# Editing an antibody Fv against an Asp23/Gls24 family protein

The target was an Asp23/Gls24 family envelope stress response protein from Actinomycetes.

Target sequence: MTGNPEPAGFGELADRIAQAARDCSGVADLAAGPSGNAGTYLPGRIVRGVVLRDTEVEIHVVARYGPPLPEVAAQVQRAVAPLVPGGAVHVAIDDIVDDTVDDTVDDTATPEPSPRADPG

Starting Fv, numbered sequentially along each chain: VH: EVQLVQSGAEVKKPGASVKVSCKASGYTSLFLASYWVRQAPGQGLEWIGEIFPFTGGTNFNEKFKSRATLTVDTSTSTAYLELSSLRSEDTAVYYCARVDDRDYWGQGTLVTVSS VL: DIQMTQSPSSLSASVGDRVTITCKASQNINKFLAWFQQKPGKAPKGLIRSASTLESGVPSRFSGSGSGTDFTLTISSLQPEDFATYYCQQSNSASWTFGQGTKVEIK

Co-folded model of the target and the binder:
Amino acid sequence: MTGNPEPAGFGELADRIAQAARDCSGVADLAAGPSGNAGTYLPGRIVRGVVLRDTEVEIHVVARYGPPLPEVAAQVQRAVAPLVPGGAVHVAIDDIVDDTVDDTVDDTATPEPSPRADPG
Amino acid sequence: EVQLVQSGAEVKKPGASVKVSCKASGYTSLFLASYWVRQAPGQGLEWIGEIFPFTGGTNFNEKFKSRATLTVDTSTSTAYLELSSLRSEDTAVYYCARVDDRDYWGQGTLVTVSS
Amino acid sequence: DIQMTQSPSSLSASVGDRVTITCKASQNINKFLAWFQQKPGKAPKGLIRSASTLESGVPSRFSGSGSGTDFTLTISSLQPEDFATYYCQQSNSASWTFGQGTKVEIK
Repeated sequence: MTGNPEPAGFGELADRIAQAARDCSGVADLAAGPSGNAGTYLPGRIVRGVVLRDTEVEIHVVARYGPPLPEVAAQVQRAVAPLVPGGAVHVAIDDIVDDTVDDTVDDTATPEPSPRADPG
Repeated sequence: EVQLVQSGAEVKKPGASVKVSCKASGYTSLFLASYWVRQAPGQGLEWIGEIFPFTGGTNFNEKFKSRATLTVDTSTSTAYLELSSLRSEDTAVYYCARVDDRDYWGQGTLVTVSS
Repeated sequence: DIQMTQSPSSLSASVGDRVTITCKASQNINKFLAWFQQKPGKAPKGLIRSASTLESGVPSRFSGSGSGTDFTLTISSLQPEDFATYYCQQSNSASWTFGQGTKVEIK
């Protein structure tokens, strides 16, 4: 494997692409695909969710609940396309999270279940 | 390792065009962009644009977009900058560069535009 | 375009001095800030990428820090070969921009 290690120069490009996706308001985070292995593999690290090919980029994200998913995908495509001009940008939305926390994403140094619950 | 070797100095008249070459040698990824920077005498660095070899896609500093053309010949690993409608303020050293495993820069090409 | 403003534009320093150069971006550029050194008549030489990652072969007296809009290059003990002009450059956007440069001169 050829876990498909990429030359080190791909690392910065992959990092830029990942950050552009994270900066999109509809995106909660990058994701690693259903098998957990989508990413750019580098010495000692992986840039999750960014797969670089010769003429295209595949990006896996977790979307925020709210905007229609096609709008989130388009937002990511618009943010990333200038970083790989002439290349295709494919966006996969692997999951959706309901992150209604405006500035309190939280305080979860330890993940505690929310007891909001309605015990019924 | 990557080495970037540029074509020699040019003297041009206003209104002409110039084409600067930048040949990459050693192992390098053709996915990563080649980019161009210029430096007028006594001035700072000015980014011109970049080209991605496989897609042929480009990004330009808007200042140059109407006059600059970037191309790549992938069979020879050579990038080209062509700048048309030259003016005296285009007198500068023109550099090609790449980010691969680190920054690589060509030696620079002096283009002098004078009447 | 993202504007990059360096401070100071020039400085005079002695061998052994600690030198600090700052670079401010007009908007968030995350960590995608590089520092270059250029001596007269030479191509620029990369020093630091991604704000703080030292390029191979660069002496450890060079360091970078910062994220967002405010970045710093530090030379912990200036050496004779460090008198040069230093440029920051953002690569966050598709249209890269350089700062105007900081000339470090011998006092």

All structures and binding outcomes here were computational estimates, and none was measured.

## Round 1: VH F52N

VH F52N gave a large predicted loss, so the starting design remained the parent, the best design so far. In CDR-H2, Phe52 had rested against target Val84 and Pro85, whereas the variant could not be placed reliably. A small amide was probably a poor substitute for a ring on this nonpolar loop.

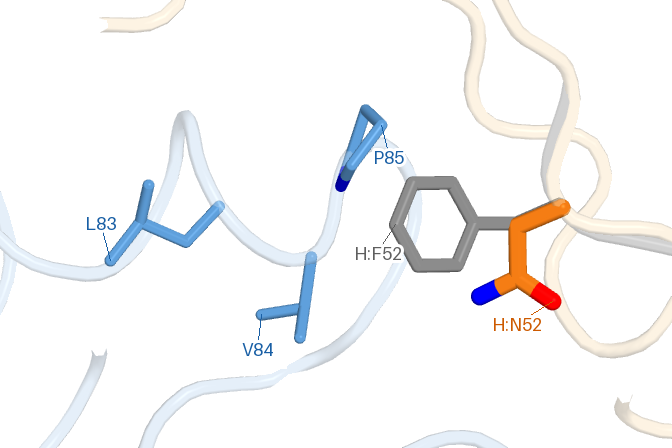
VH F52N overlaid on the parent's pose near target Leu83, Val84 and Pro85, with the old side chain gray, the new one orange and target residues blue. Dashes in these pictures mark polar contacts in a single prediction; a bond that most other predictions lack is treated as absent in the text.

## Round 2: VH D100Y and VL R49Y

Together, VH D100Y and VL R49Y were predicted to be severely damaging and were dropped. Asp100 in CDR-H3 had made a main-chain hydrogen bond with target Gly9, and framework Arg49 a salt bridge with target Glu12. Tyrosine could not preserve that charge pair, but without a trustworthy pose neither edit could be singled out.

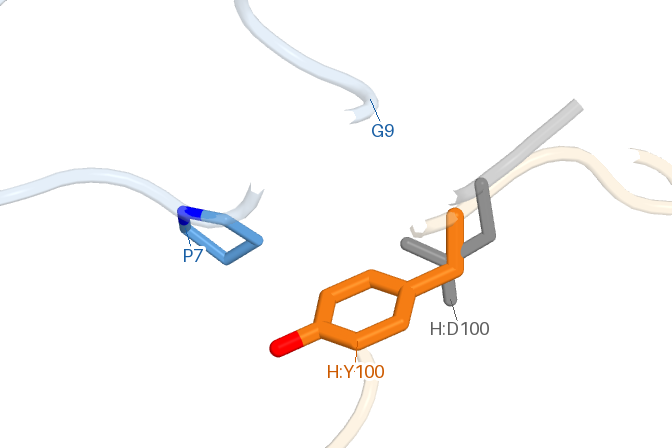
VH D100Y overlaid on the parent's pose, beside target Pro7 and Gly9.

## Round 3: VH L32M and G57D

Pairing VH L32M with G57D was predicted to diminish binding sharply, and the parent stood. Leu32 in CDR-H1 had lain against target Gly9 and Phe10, while Gly57 in CDR-H2 grazed target Pro85 and Gly86. The variant's pose was uncertain. Replacing a glycine with a charged side chain may have been the harsher change.

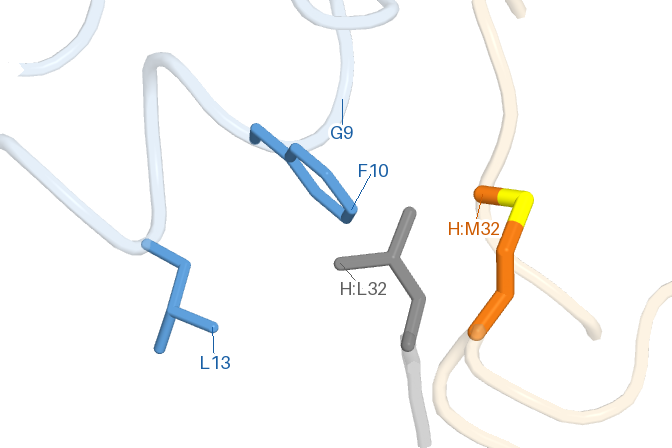
VH L32M overlaid on the parent's pose, with target Gly9, Phe10 and Leu13.

## Round 4: VH F52Y and G57R

A large predicted loss followed VH F52Y and G57R, and neither was kept. Both sites faced the target loop around Pro85, and no dependable model of the new contacts emerged. Tyrosine retained the ring of Phe52, so a bulky arginine in place of Gly57 was a plausible culprit, although the added hydroxyl could not be excluded.

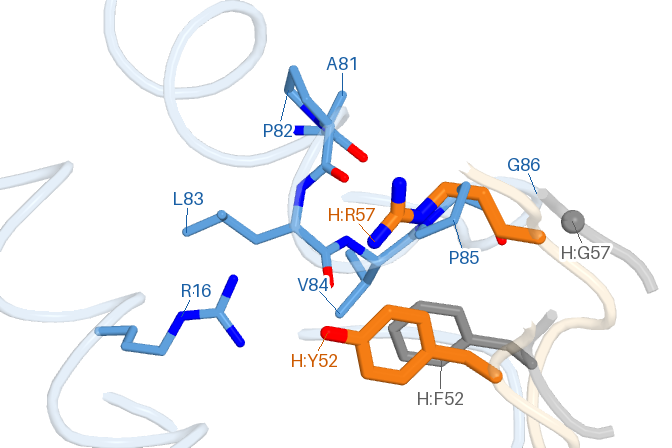
VH F52Y and G57R overlaid on the parent's pose, with target Arg16 and Ala81 through Gly86.

## Round 5: VH L32D

VH L32D brought a predicted gain and became the parent. Leucine had packed against target Gly9 and Phe10, but aspartate made no consistent contact, and VH Phe54 also lost its packing on target Asp54. The contacts did not explain the gain, though the leucine was evidently dispensable.

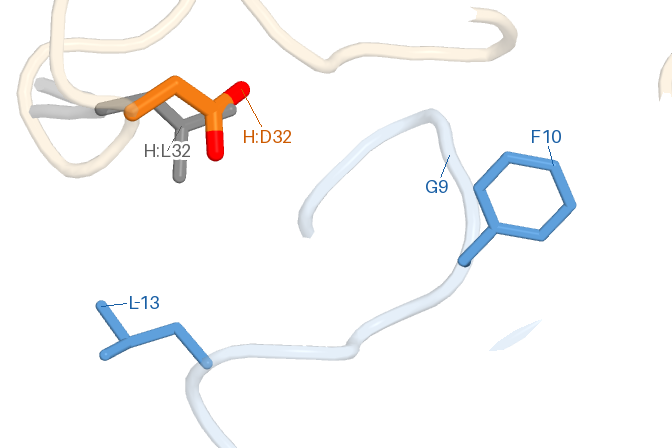
VH L32D with target Gly9, Phe10 and Leu13.

## Round 6: VL L54W and N92D

VL L54W with N92D was predicted to be highly damaging, and both were discarded. Leu54 in CDR-L2 had made no lasting target contact, and Asn92 in CDR-L3 only brushed target Arg16 and Leu83. An acid near Arg16 might have seemed attractive, yet the variant found no convincing pose. The slight original contacts left this unexplained.

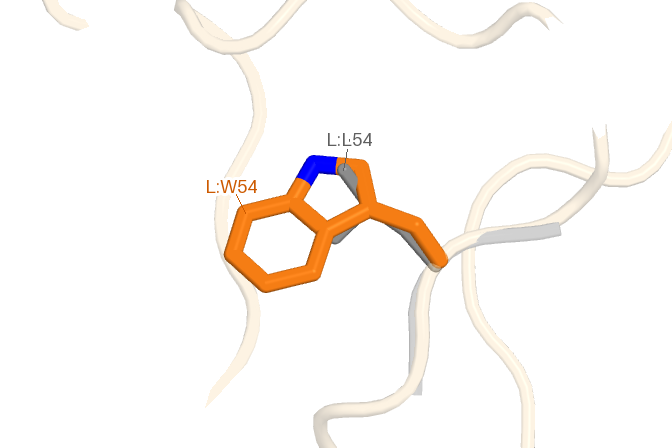
VL L54W overlaid on the parent's pose, with no target residue near enough to draw.

## Round 7: VH S29G and VL W96R

VH S29G and VL W96R were predicted to boost binding, and both were carried forward. In CDR-L3, Trp96 had by now only skimmed target Arg16. Arg96 formed a salt bridge with target Glu12, despite lying near the like charge of Arg16. In CDR-H1, Ser29 had lacked a stable contact, and Gly29 lightly touched target Phe10.

Elsewhere, VH Phe31 gained packing on target Glu56, while VH Asp100 reached target Phe10 and hydrogen-bonded to the backbone of target Gly11. The salt bridge offered an appealing explanation, but neither edit was tested alone.

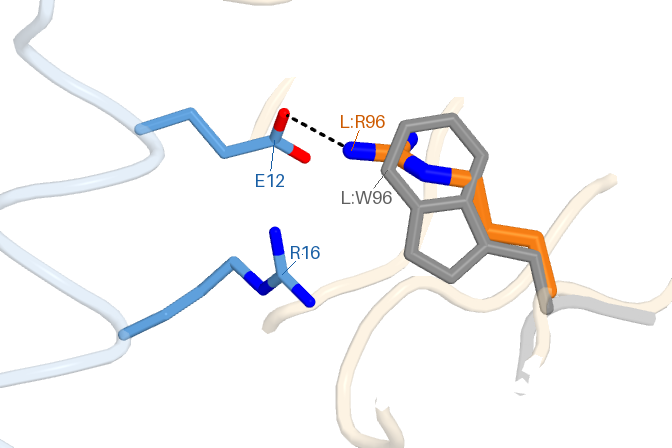
VL W96R with target Glu12 and Arg16.

## Round 8: VH L30P and F54L

The combination of VH L30P and F54L was predicted to be advantageous and became the new parent. Pro30 in CDR-H1 packed against target Asp54 as leucine had, and Leu54 in CDR-H2 remained as marginal to target Asp54 and Thr55 as phenylalanine had been. Proline may have stiffened its loop, but the contacts gave no reason for the gain.

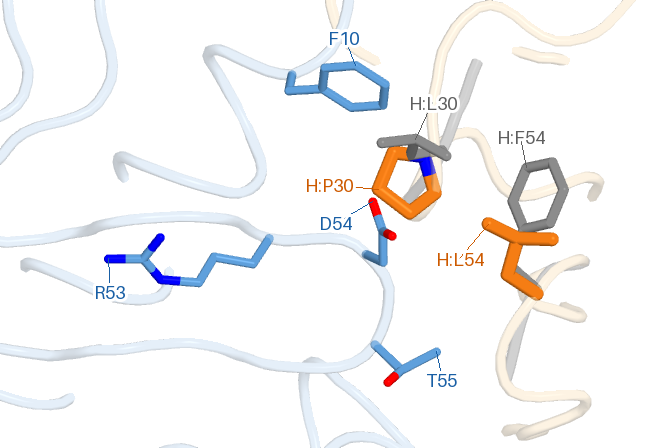
VH L30P and F54L with target Phe10, Arg53, Asp54 and Thr55.

## Round 9: VH G57A

On its own, VH G57A caused a large predicted loss and was rejected. Glycine had only skirted target Pro85 and Gly86, whereas alanine pressed against Pro85. That a single methyl was so costly suggested that this position needed either close approach or a backbone conformation favored by glycine. Either would also fit the earlier aspartate and arginine variants.

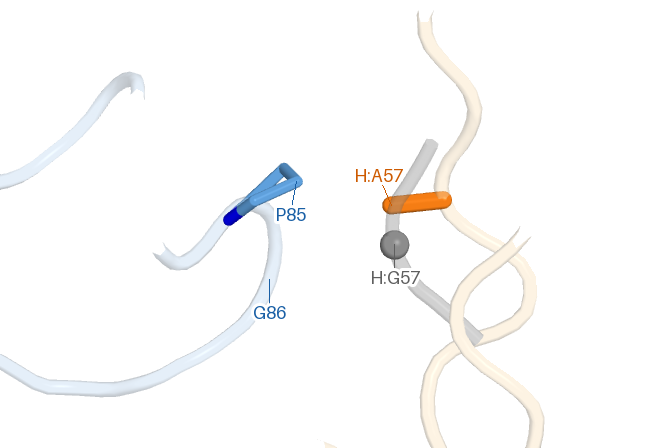
VH G57A with target Pro85 and Gly86.

## Round 10: VH T28I and VL N30Y

VH T28I and VL N30Y were predicted to be tolerated, with no clear gain, so the parent stayed. In CDR-H1, Ile28 lost the faint contacts of threonine with target Ala8 and Phe10. In CDR-L1, Tyr30 preserved the asparagine's packing on target Gln19 and hydrogen bond to target Asp23, and also packed against Asp23. VH Leu54 settled onto target Asp54. The extra packing brought no apparent net benefit.

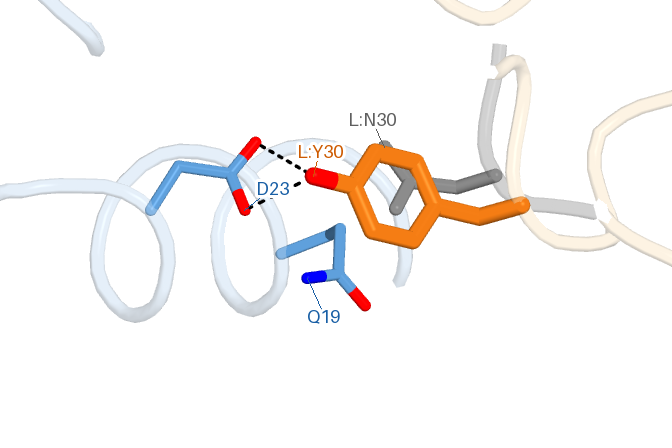
VL N30Y with target Gln19 and Asp23.

## Round 11: VH T55L

Predicted binding was essentially unchanged by VH T55L, which was not retained. This CDR-H2 threonine had packed against target Thr55 and Gly86 and hydrogen-bonded to the backbone of target Pro85. Leucine gave up the bond but extended the packing to target Val84 and Gly87, while VH Gly57 formed a main-chain bond with Pro85. These changes probably offset one another.

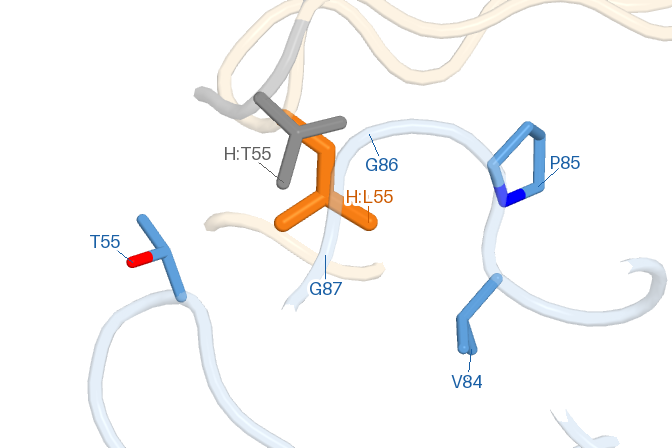
VH T55L with target Thr55 and Val84 through Gly87.

## Round 12: VL F32W

VL F32W produced a predicted loss, leaving the parent in place. Like phenylalanine, tryptophan at this CDR-L1 position lay across Asp15, Arg16 and Gln19 on the target helix. The larger ring found no new partner and may have fitted less well, though the contacts alone did not show why.

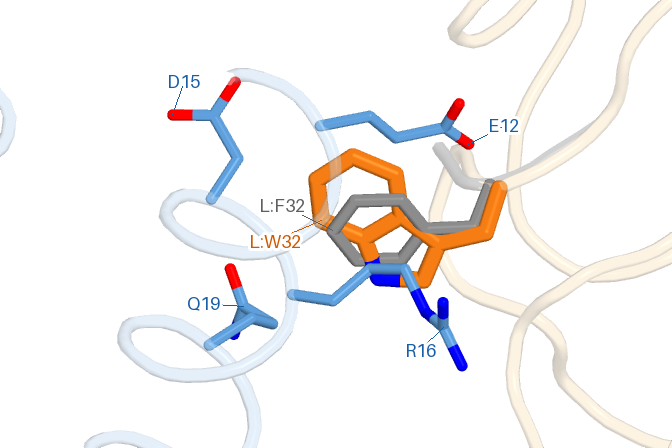
VL F32W with target Glu12, Asp15, Arg16 and Gln19.

## Round 13: VH F31Y

VH F31Y was predicted to be neutral and was not adopted. Phe31 in CDR-H1 had nestled among target Phe10, Leu13, Leu52, Thr55, Val57 and Val84. Tyrosine lost Phe10 and Thr55 but packed against target Arg53 and hydrogen-bonded to the backbones of target Arg53 and Glu56. This largely hydrophobic pocket seemed to accept a hydroxyl that had polar partners.

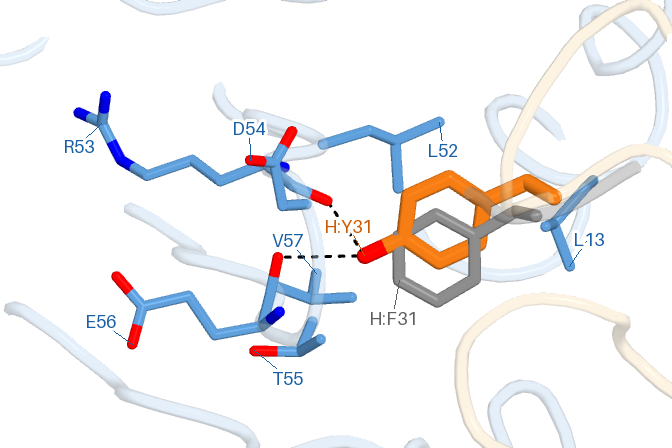
VH F31Y with target Leu13 and Leu52 through Val57.

## Round 14: VH G29S and D100S

VH G29S and D100S together were predicted to diminish binding and were dropped. The restored Ser29 brushed target Pro7 as well as Phe10. Asp100 had packed against target Gly9, Phe10 and Glu12 and hydrogen-bonded to the backbone of target Gly11, Glu12 and Leu13, whereas serine kept only the Gly9 contact.

Packing also shifted around VH Pro30, Phe31 and Leu54. Asp100 had probably capped the start of the target helix, where exposed backbone amides suit a carboxylate even with Glu12 nearby. Losing that cap was a likely cause, though not an isolated one.

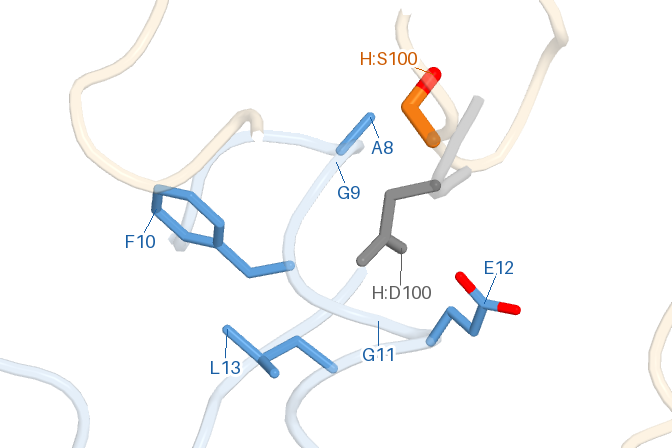
VH D100S with target Ala8 through Leu13.

## Round 15: VL F32L

The result of VL F32L was a predicted loss, and phenylalanine stayed. Leucine still packed against target Asp15, Arg16 and Gln19, so the partners were unchanged. With tryptophan also unfavorable, this stretch of helix appeared to prefer the size and flat face of a phenyl ring.

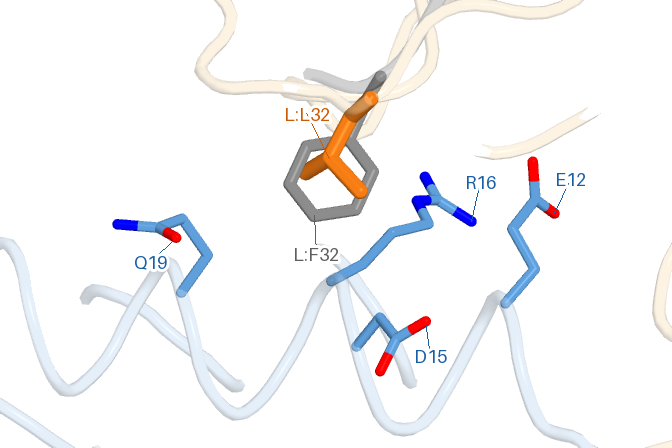
VL F32L with target Glu12, Asp15, Arg16 and Gln19.

## Round 16: VL N30G and F32Q

Combining VL N30G and F32Q was predicted to be very damaging, and the parent was kept. The variant had no reliable pose. Glycine removed the side chain that had bonded to target Asp23, and glutamine replaced the ring over target Asp15, Arg16 and Gln19. Together they probably undermined the hold of CDR-L1 on the helix.

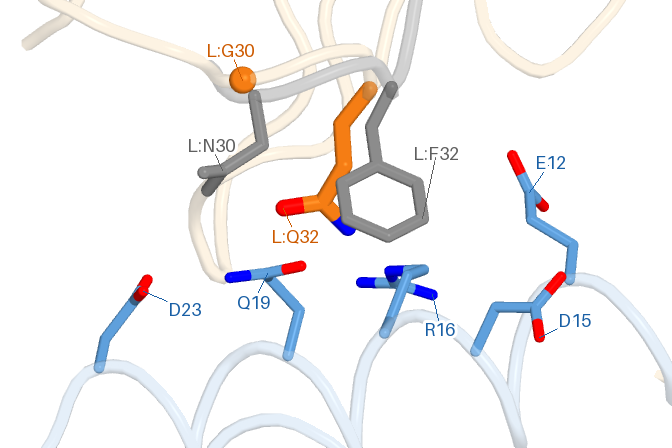
VL F32Q and N30G overlaid on the parent's pose, with target Glu12, Asp15, Arg16, Gln19 and Asp23.

## Round 17: VH G57S and D100E

VH G57S with D100E led to a large predicted loss and was set aside. Ser57 packed against target Pro85, as alanine had. Glu100 lost the aspartate's backbone hydrogen bonds and only grazed target Gly9, Phe10, Leu13 and Arg16. VH Asp101 lost its packing and hydrogen bond with target Gly11, and VH Thr55 slipped off target Thr55.

VL Arg49 regained a salt bridge with target Glu12, to no apparent avail. Glutamate may have been too long to cap the helix, but replacing Gly57 could have sufficed to explain the loss.

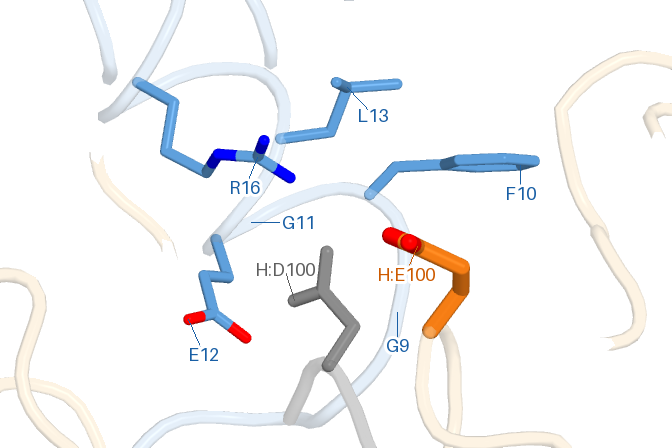
VH D100E with target Gly9 through Leu13, and Arg16.

## The best design

The round 8 design was best overall, with a confidently modelled interface and a large predicted gain over the start. It carried VH S29G, L30P, L32D and F54L, and VL W96R.

Final Fv: VH: EVQLVQSGAEVKKPGASVKVSCKASGYTGPFDASYWVRQAPGQGLEWIGEIFPLTGGTNFNEKFKSRATLTVDTSTSTAYLELSSLRSEDTAVYYCARVDDRDYWGQGTLVTVSS VL: DIQMTQSPSSLSASVGDRVTITCKASQNINKFLAWFQQKPGKAPKGLIRSASTLESGVPSRFSGSGSGTDFTLTISSLQPEDFATYYCQQSNSASRTFGQGTKVEIK

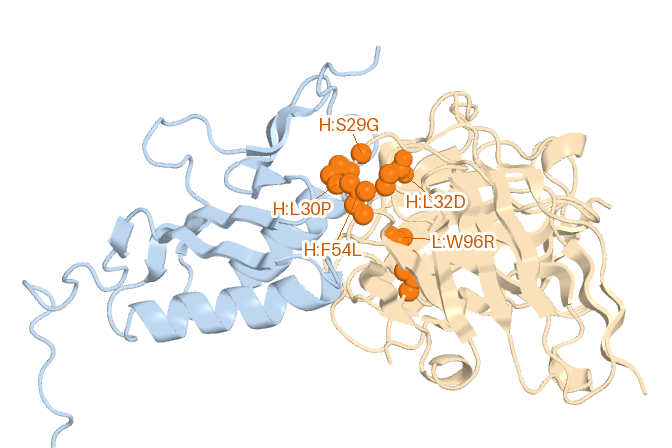
The whole final complex, with the target pale blue, the Fv pale orange and side chains that differ from the start as orange spheres.

## What the predictions favored

At the start of the target helix, the predictions favored short acidic side chains, with VH Asp100 and Asp101 bonding to the backbone around target Gly11 and Glu12. Further along, they favored phenylalanine at VL 32 over target Asp15, Arg16 and Gln19. The best design also paired VL Arg96 with target Glu12, VL Lys31 with target Asp15, and a hydrogen-bonding residue at VL 30 with target Asp23.

The pocket around target Leu13, Leu52 and Val57 suited an aromatic at VH 31, either phenylalanine or tyrosine. Against the target Pro85 loop, the predictions favored phenylalanine at VH 52 and glycine at VH 57, with threonine or leucine at VH 55. At VH 32, aspartate outperformed leucine, and in the final model it packed against target Phe10.

The changes to avoid were any tested side chain at VH 57, asparagine at VH 52, and a larger or nonaromatic residue at VL 32. Replacing VH Asp100 also looked risky, although it was only ever changed alongside another edit.